User: Which surface of the target does this 94-residue minibinder cover? The target is a phosphopantetheine attachment site from Pseudonocardiaceae, possibly one domain of a larger protein.

Target: MTPDEAREMIRAALVTVAPDVVLDEVDPDADLREELDLDSIDFQAYTAELARRSGLAVTEDDQRRLTTLAAGVDFLTRARTHC

Starting binder: SRNEVDGVIDNYMESPAFAPLYKEWLKKRSELYARPNEKTLQGLIAILEKIVKDFYDHLMALPLSGEFKKATLESFQQILKDAFNQIMERVRRQ

Modelled complex:
């Protein structure tokens, strides 16, 4: 998928746990959990929703990559790329 | 495997059964933040216990080995424990 599609998918998943999120105001390198005040239930719900929307398996190691917006976009765009 | 554990937890958290429990979690957490007292704390503990029970029933119904179910339950309980500790730390700092 394109970076814009990945960003929109992340926005849609974040809204399920942080309904007031304005993604344009989120520092792409900042920790989403800190920026949006997410507890570990919230973050697990977010990564579960992202996995459902993307069709990707999201492992514990992948969850570390999903802690920032920029890394999440990279994860989604790379996972869908055919070489 | 660990990937299969995460998959079970993710599938549960996307299920229709979890959605109303998560909304109640958000509500009880908000009430505790606004008015930190014994009543609001017990409200948060009550929804936490409901979530554990519901996940347990969901997990026990799956065609999985007992060892895998145990590992999955422990992983889910750790997520809940970490969330509770994060919430209580924020309340303490208020």

Expert: It covers an acidic loop containing Asp37 and Asp39, the helical stretch from Ser40 to Arg52, and the nearby Val17 and Glu60. The binder's second and fourth helices gather around target Asp39 and Ile41, while its first helix reaches from target Gln44 to Glu60. All structures and outcomes here are computed, and none has been measured.

User: For the first step, categorise E14D+Y22F+D82S: affinity-enhancing, affinity-reducing, or affinity-neutral.

Expert: Strongly affinity-reducing, by prediction. Binder Glu14 originally forms a salt bridge with target Arg52, binder Tyr22 hydrogen-bonds to target Asp42, and binder Asp82 grazes target Ser40. Aspartate has less reach than glutamate and phenylalanine lacks the hydroxyl, so both bonds may suffer, but the variant cannot be placed reliably. The start remains the baseline.

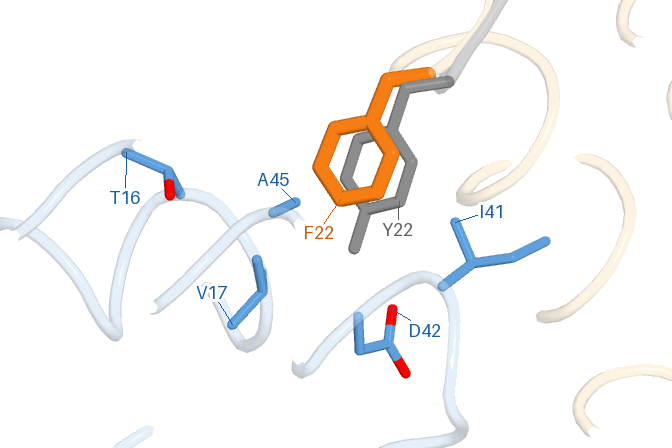
Y22F near target Val17, Ile41 and Asp42, with the old side chain gray, the new one orange and target residues blue. Throughout, dashed lines are the polar contacts of just the one model drawn; the discussion ignores those that don't recur across predictions.

User: Report the expected binding outcome of R2V+Y22A+A83L relative to the baseline.

Expert: Likely severely impaired. The mutations remove binder Arg2, which pairs with target Glu60, and the binder Tyr22 ring, which lies against target Val17 and Ile41. Leucine may also crowd the spot where binder Ala83 meets target Asp39 and Ile41. No dependable complex emerges to separate these possibilities.

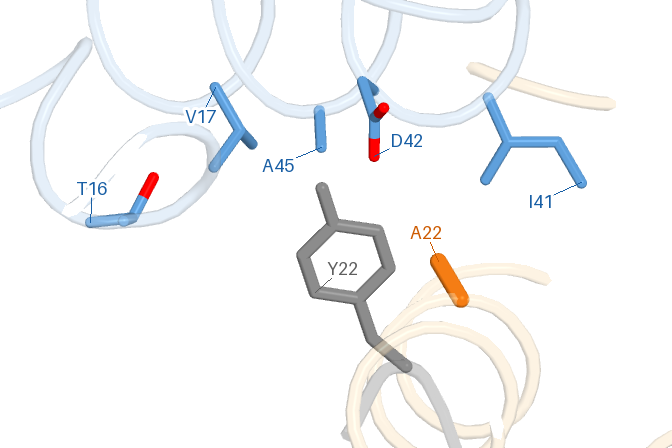
Y22A beside target Val17, Ile41 and Asp42.

User: Would Y22D+L80F+Q86R be a stronger or a weaker candidate?

Expert: Much weaker, the prediction suggests. In the baseline, binder Tyr22 and Leu80 both touch target Ile41, and binder Gln86 hydrogen-bonds to the target's Ser40 backbone. Replacing a ring with an acid near target Asp42 could be costly, though the new contacts are uncertain and any of the mutations may contribute.

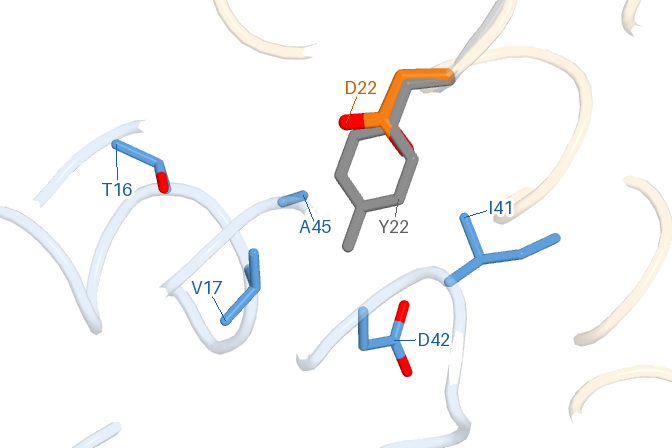
Y22D laid onto the earlier design's pose, near target Val17, Ile41 and Asp42.

User: Before I put D10N+Y22S+D82T on the order sheet, does it hurt binding?

Expert: Yes, predicted binding suffers. Binder Asn10 keeps the aspartate's hydrogen bond to target Gln44, and binder Thr82 sits more fully against target Ser40. Binder Ser22, however, holds none of the tyrosine's contacts, which makes it the likeliest cause.

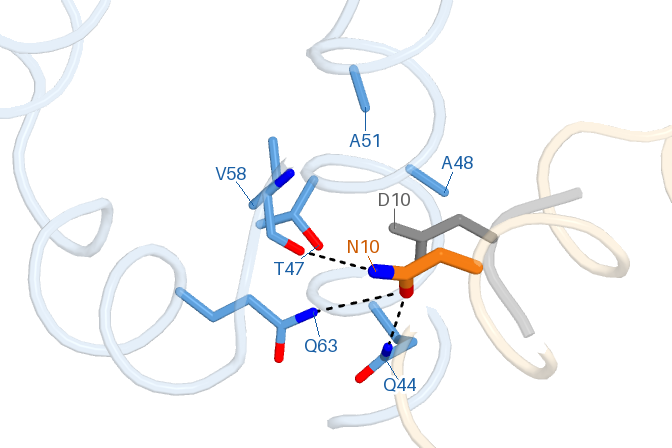
D10N among target Gln44, Thr47, Ala48 and Val58.

User: Will the target be bound less tightly after M13L+E14R+I79N?

Expert: Yes, far less tightly in the prediction. In the baseline, binder Met13 covers target Gln44 and Ala45, and binder Ile79 nestles against target Ser40, Ile41 and Gln44. Asparagine makes that second contact polar, while binder Arg14 could repel target Arg52. Both ideas are inferences, as the variant has no trustworthy placement.

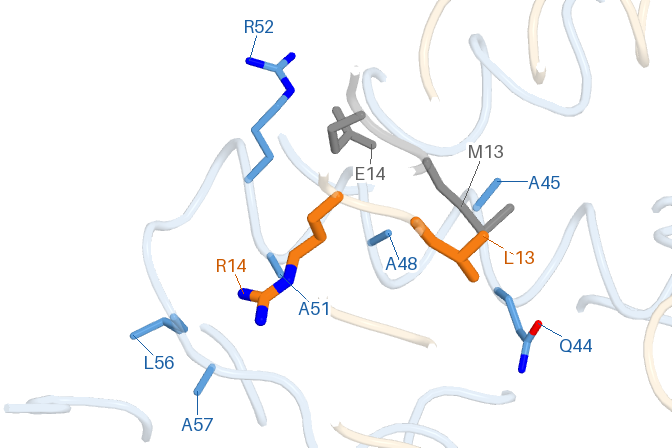
M13L+E14R near target Gln44, Ala45, Ala48 and Arg52.

User: Tell me whether D10L+M13Q+I87H loses or gains affinity.

Expert: It loses predicted affinity. Binder Leu10 trades the hydrogen bond to target Gln44 for contact with target Val58, binder Gln13 loses target Ala45, and binder His87 gains a hydrogen bond to target Asp39. Binder Asp6 and Ile9 also lose contacts, so the first helix may sit less well.

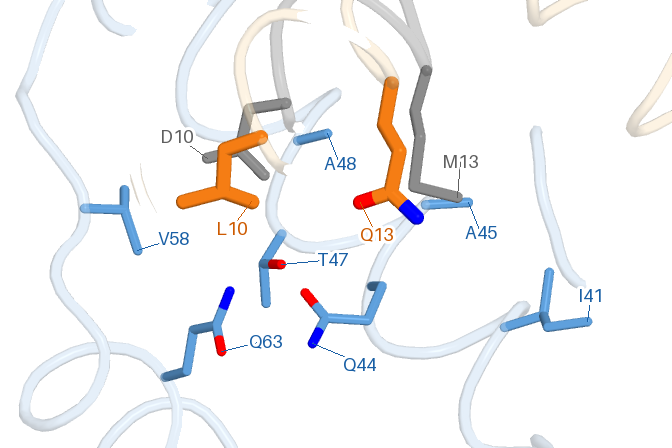
D10L+M13Q beside target Gln44, Ala45, Ala48 and Val58.

User: Categorise D6Q+Y22S+A83H by its effect on affinity.

Expert: Predicted to be strongly affinity-reducing. It alters binder Asp6, which hydrogen-bonds to the target's Glu60 backbone, removes the binder Tyr22 ring and enlarges binder Ala83. No reliable arrangement results. The earlier Y22S variant suffers less, hinting that D6Q or A83H adds damage.

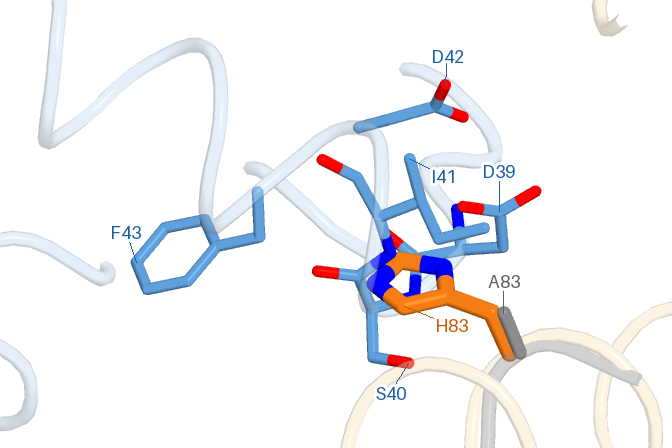
A83H laid onto the earlier design's pose, near target Asp39, Ser40 and Ile41.

User: Report the expected outcome of I79S alone.

Expert: Likely severely impaired, and here one mutation is responsible. Binder Ile79 hydrogen-bonds through its backbone to target Ser40 and rests against target Ser40, Ile41 and Gln44. Serine could offer the same backbone bond, yet the complex becomes uncertain, so the nonpolar bulk probably matters.

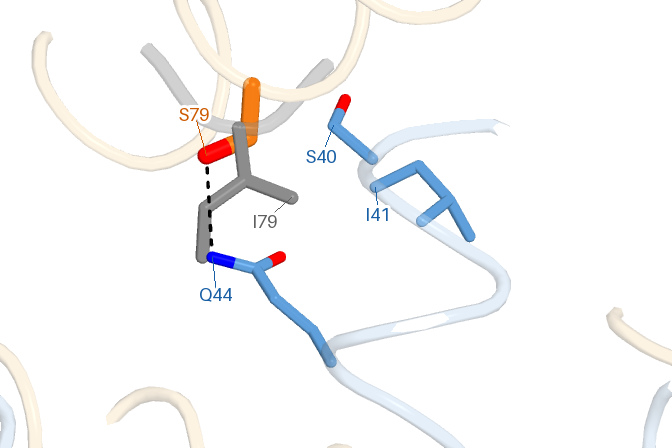
I79S beside target Ser40, Ile41 and Gln44.

User: Would F18I+A83L+R90K make a stronger or a weaker candidate?

Expert: Far weaker, as modelled. In the baseline, binder Phe18 only brushes target Ile41, while binder Arg90 pairs with target Asp37. The new contacts cannot be trusted. Both variants carrying A83L fare badly, which fits leucine suiting that site poorly, though neither isolates it.

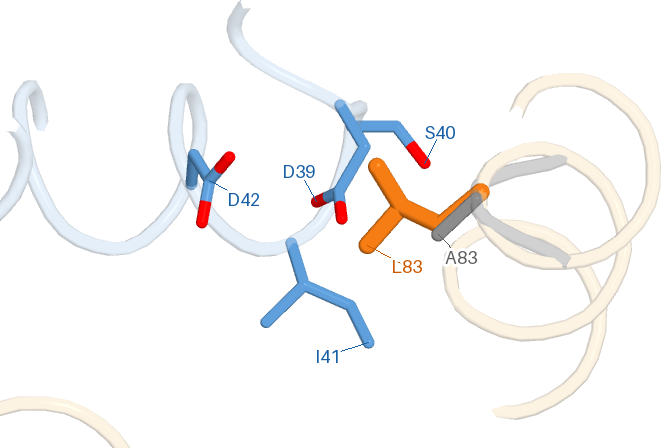
A83L laid onto the earlier design's pose, near target Asp39, Ser40 and Ile41.

User: Before I order W25Y, does it hurt binding?

Expert: No, it is predicted to help. Like the tryptophan, binder Tyr25 hydrogen-bonds to target Asp39 and lies against target Asp39 and Ile41. The smaller ring may fit more comfortably, but the contacts do not explain the gain. W25Y joins the baseline.

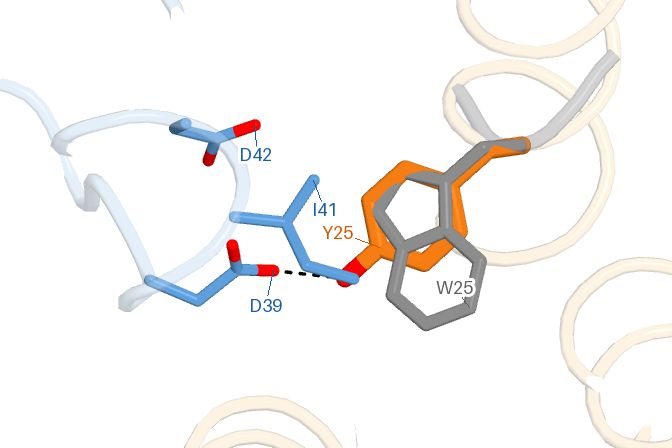
W25Y beside target Asp39, Ile41 and Asp42.

User: Will the target be bound less tightly after D10L+E14A+I51M?

Expert: No, more tightly, by prediction. Binder Leu10 gives up the hydrogen bond to target Gln44 and spreads across target Thr47, Ala48 and Val58. Binder Ala14 still meets target Ala48 and Arg52, and binder Met51 just reaches target Ile41. Covering nonpolar surface may outweigh contacts lost at binder Ile9, Tyr25 and Ala83, although D10L also appears in an earlier losing variant, so its partners matter. All three mutations carry forward.

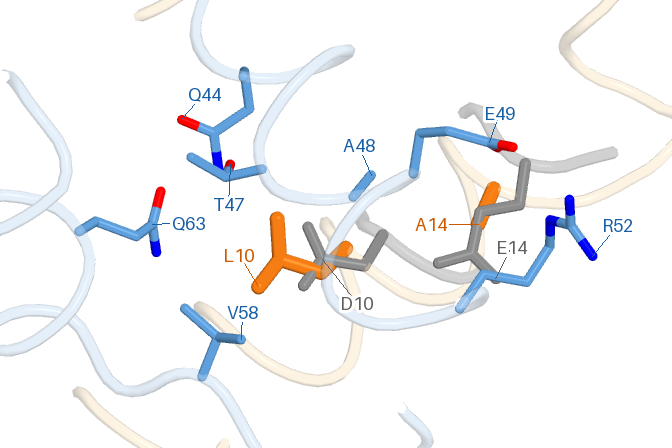
D10L+E14A near target Thr47, Ala48, Arg52 and Val58.

User: Does M13F+M51I+R90A lose or gain affinity against that baseline?

Expert: Neither gain nor loss is predicted. Binder Phe13 keeps target Gln44 but loses target Ala45, and the faint contacts of binder Met51 and Arg90 vanish. Binder Asn3 and Ala14 also lose contacts, while binder Ala83 regains a backbone hydrogen bond to target Ser40, perhaps compensating. The baseline stays.

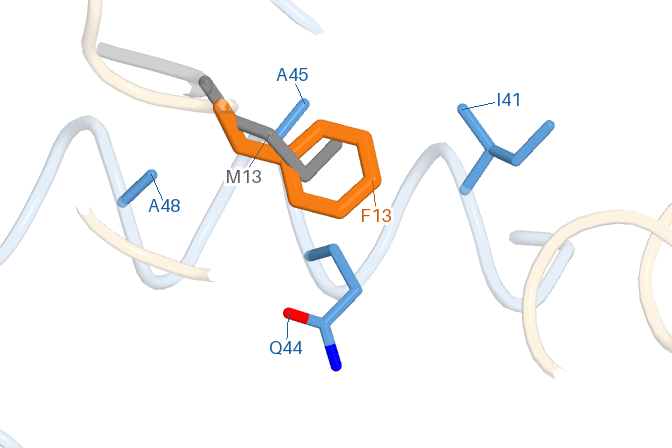
M13F beside target Ile41, Gln44, Ala45 and Ala48.

User: Categorise the next step, D6L+I9V+P20A.

Expert: Affinity-enhancing, as computed. Binder Asp6 hydrogen-bonds to the target's Glu60 backbone but puts two negative charges close together. Leucine instead lies along target Thr59, Glu60 and Gln63, and binder Asn3 picks up a bond to that backbone, though binder Leu10 leaves target Thr47. Binder Val9 and Ala20 make no lasting contact, so D6L is the plausible, unproven driver. All three enter the baseline.

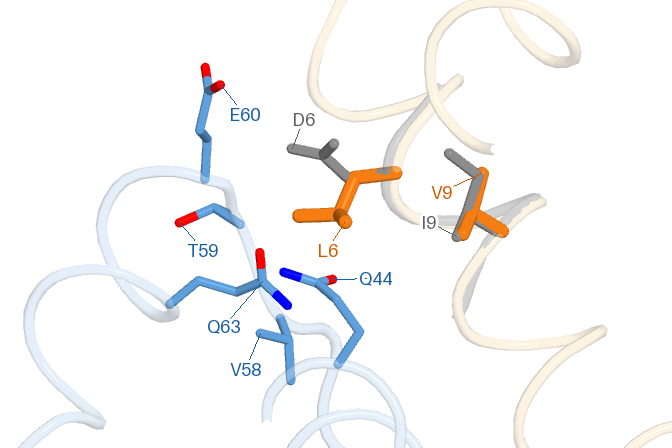
D6L+I9V near target Gln44, Thr59, Glu60 and Gln63.

User: Report the expected outcome of L6P+I79V+A83Q.

Expert: Likely impaired. Binder Pro6 only skims target Glu60 and may distort the first helix, where Arg2 and Asn3 lose their bonds to the target. Binder Val79 loses target Ile41 and hardly reaches target Ser40 or Gln44. Binder Gln83 adds hydrogen bonds to target Ser40, apparently without making up the difference.

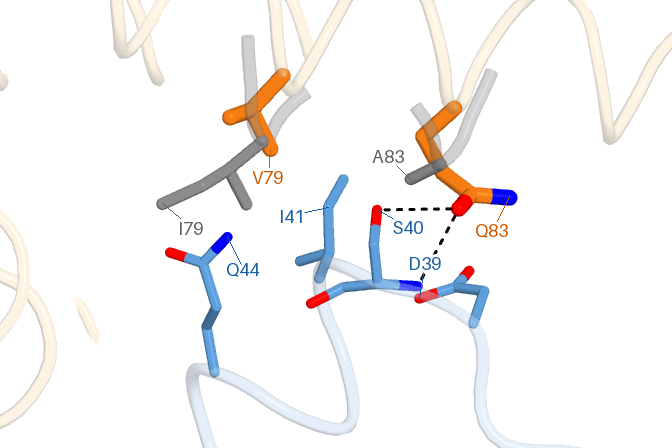
I79V+A83Q beside target Asp39, Ser40, Ile41 and Gln44.

User: Would L80I be a stronger or a weaker candidate?

Expert: Neither; it is predicted to be equivalent. Both leucine and isoleucine at binder position 80 rest against target Ile41, suggesting that either nonpolar shape serves. The baseline keeps leucine.

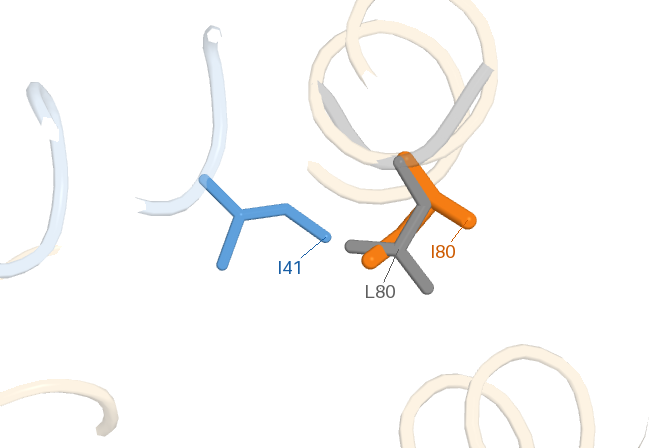
L80I beside target Ile41.

User: Before R2D goes on the order sheet, does it hurt binding?

Expert: No, it is essentially neutral in the prediction. Binder Asp2 still touches target Glu60, but like charges replace the salt bridge. That pairing may be worth little so near the chain's end, where water could screen it. Arginine stays.

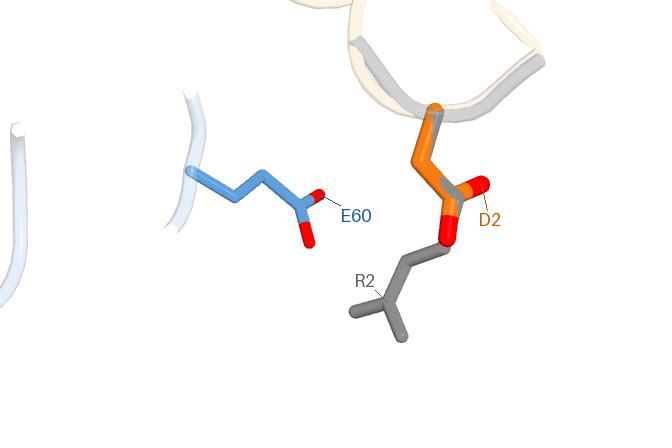
R2D beside target Glu60.

User: Will the target be bound less tightly after R2P+G66P+Q86E?

Expert: No, about equally tightly, as modelled. Binder Pro2 gives up the salt bridge to target Glu60, and binder position 66 stays clear of the target. Binder Glu86 keeps the hydrogen bond to the target's Ser40 backbone, which may offset its charge near target Asp39. None of these mutations is kept.

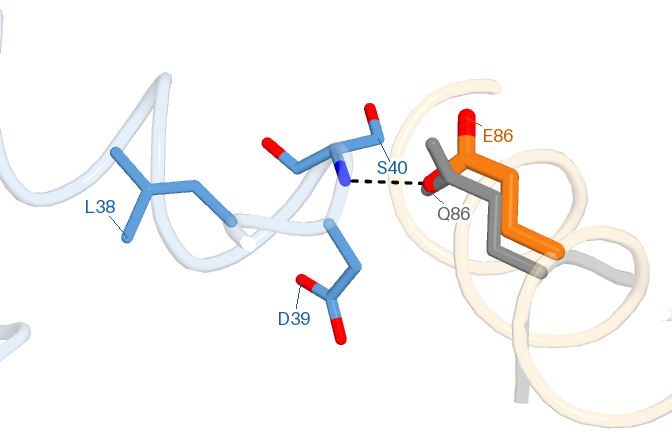
Q86E near target Leu38, Asp39 and Ser40.

User: Which design comes out best overall?

Expert: The one carrying D6L+I9V+D10L+E14A+P20A+W25Y+I51M. Its predicted binding is far better than the start's, and its interface is modelled with confidence.

Final binder: SRNEVLGVVLNYMASPAFAALYKEYLKKRSELYARPNEKTLQGLIAILEKMVKDFYDHLMALPLSGEFKKATLESFQQILKDAFNQIMERVRRQ

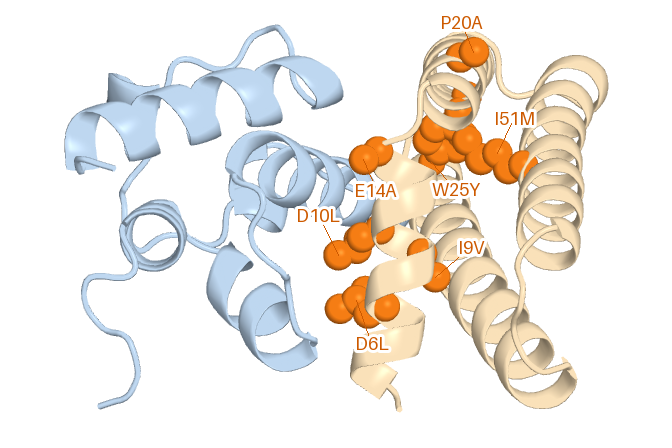
The final complex, with the target pale blue, the binder pale orange and side chains that differ from the start as orange spheres.

User: What does this target want from a binder?

Expert: The predictions favor nonpolar side chains around target Ile41, with hydrogen-bond donors for the neighbouring acids. Binder Ile79 has the clearest support, since serine alone causes a large predicted loss, while binder position 80 accepts leucine or isoleucine. Tyrosine beats tryptophan at binder position 25, facing target Asp39. Binder Tyr22 covers target Val17 and Ile41 and bonds to target Asp42; every variant replacing it fares worse, though always alongside other mutations. Binder Arg29 pairs with both acids but is never varied.

Along the binder's first helix, the predictions favor uncharged residues, introduced in groups: Leu6 against target Thr59, Glu60 and Gln63, Leu10 against target Ala48 and Val58, and Ala14 beside target Arg52. Binder positions 2, 86 and 90 tolerate some substitutions.

On the binder, the predictions argue against shrinking Ile79 or making it polar and, less certainly, against replacing Tyr22, enlarging Ala83 or putting proline at position 6.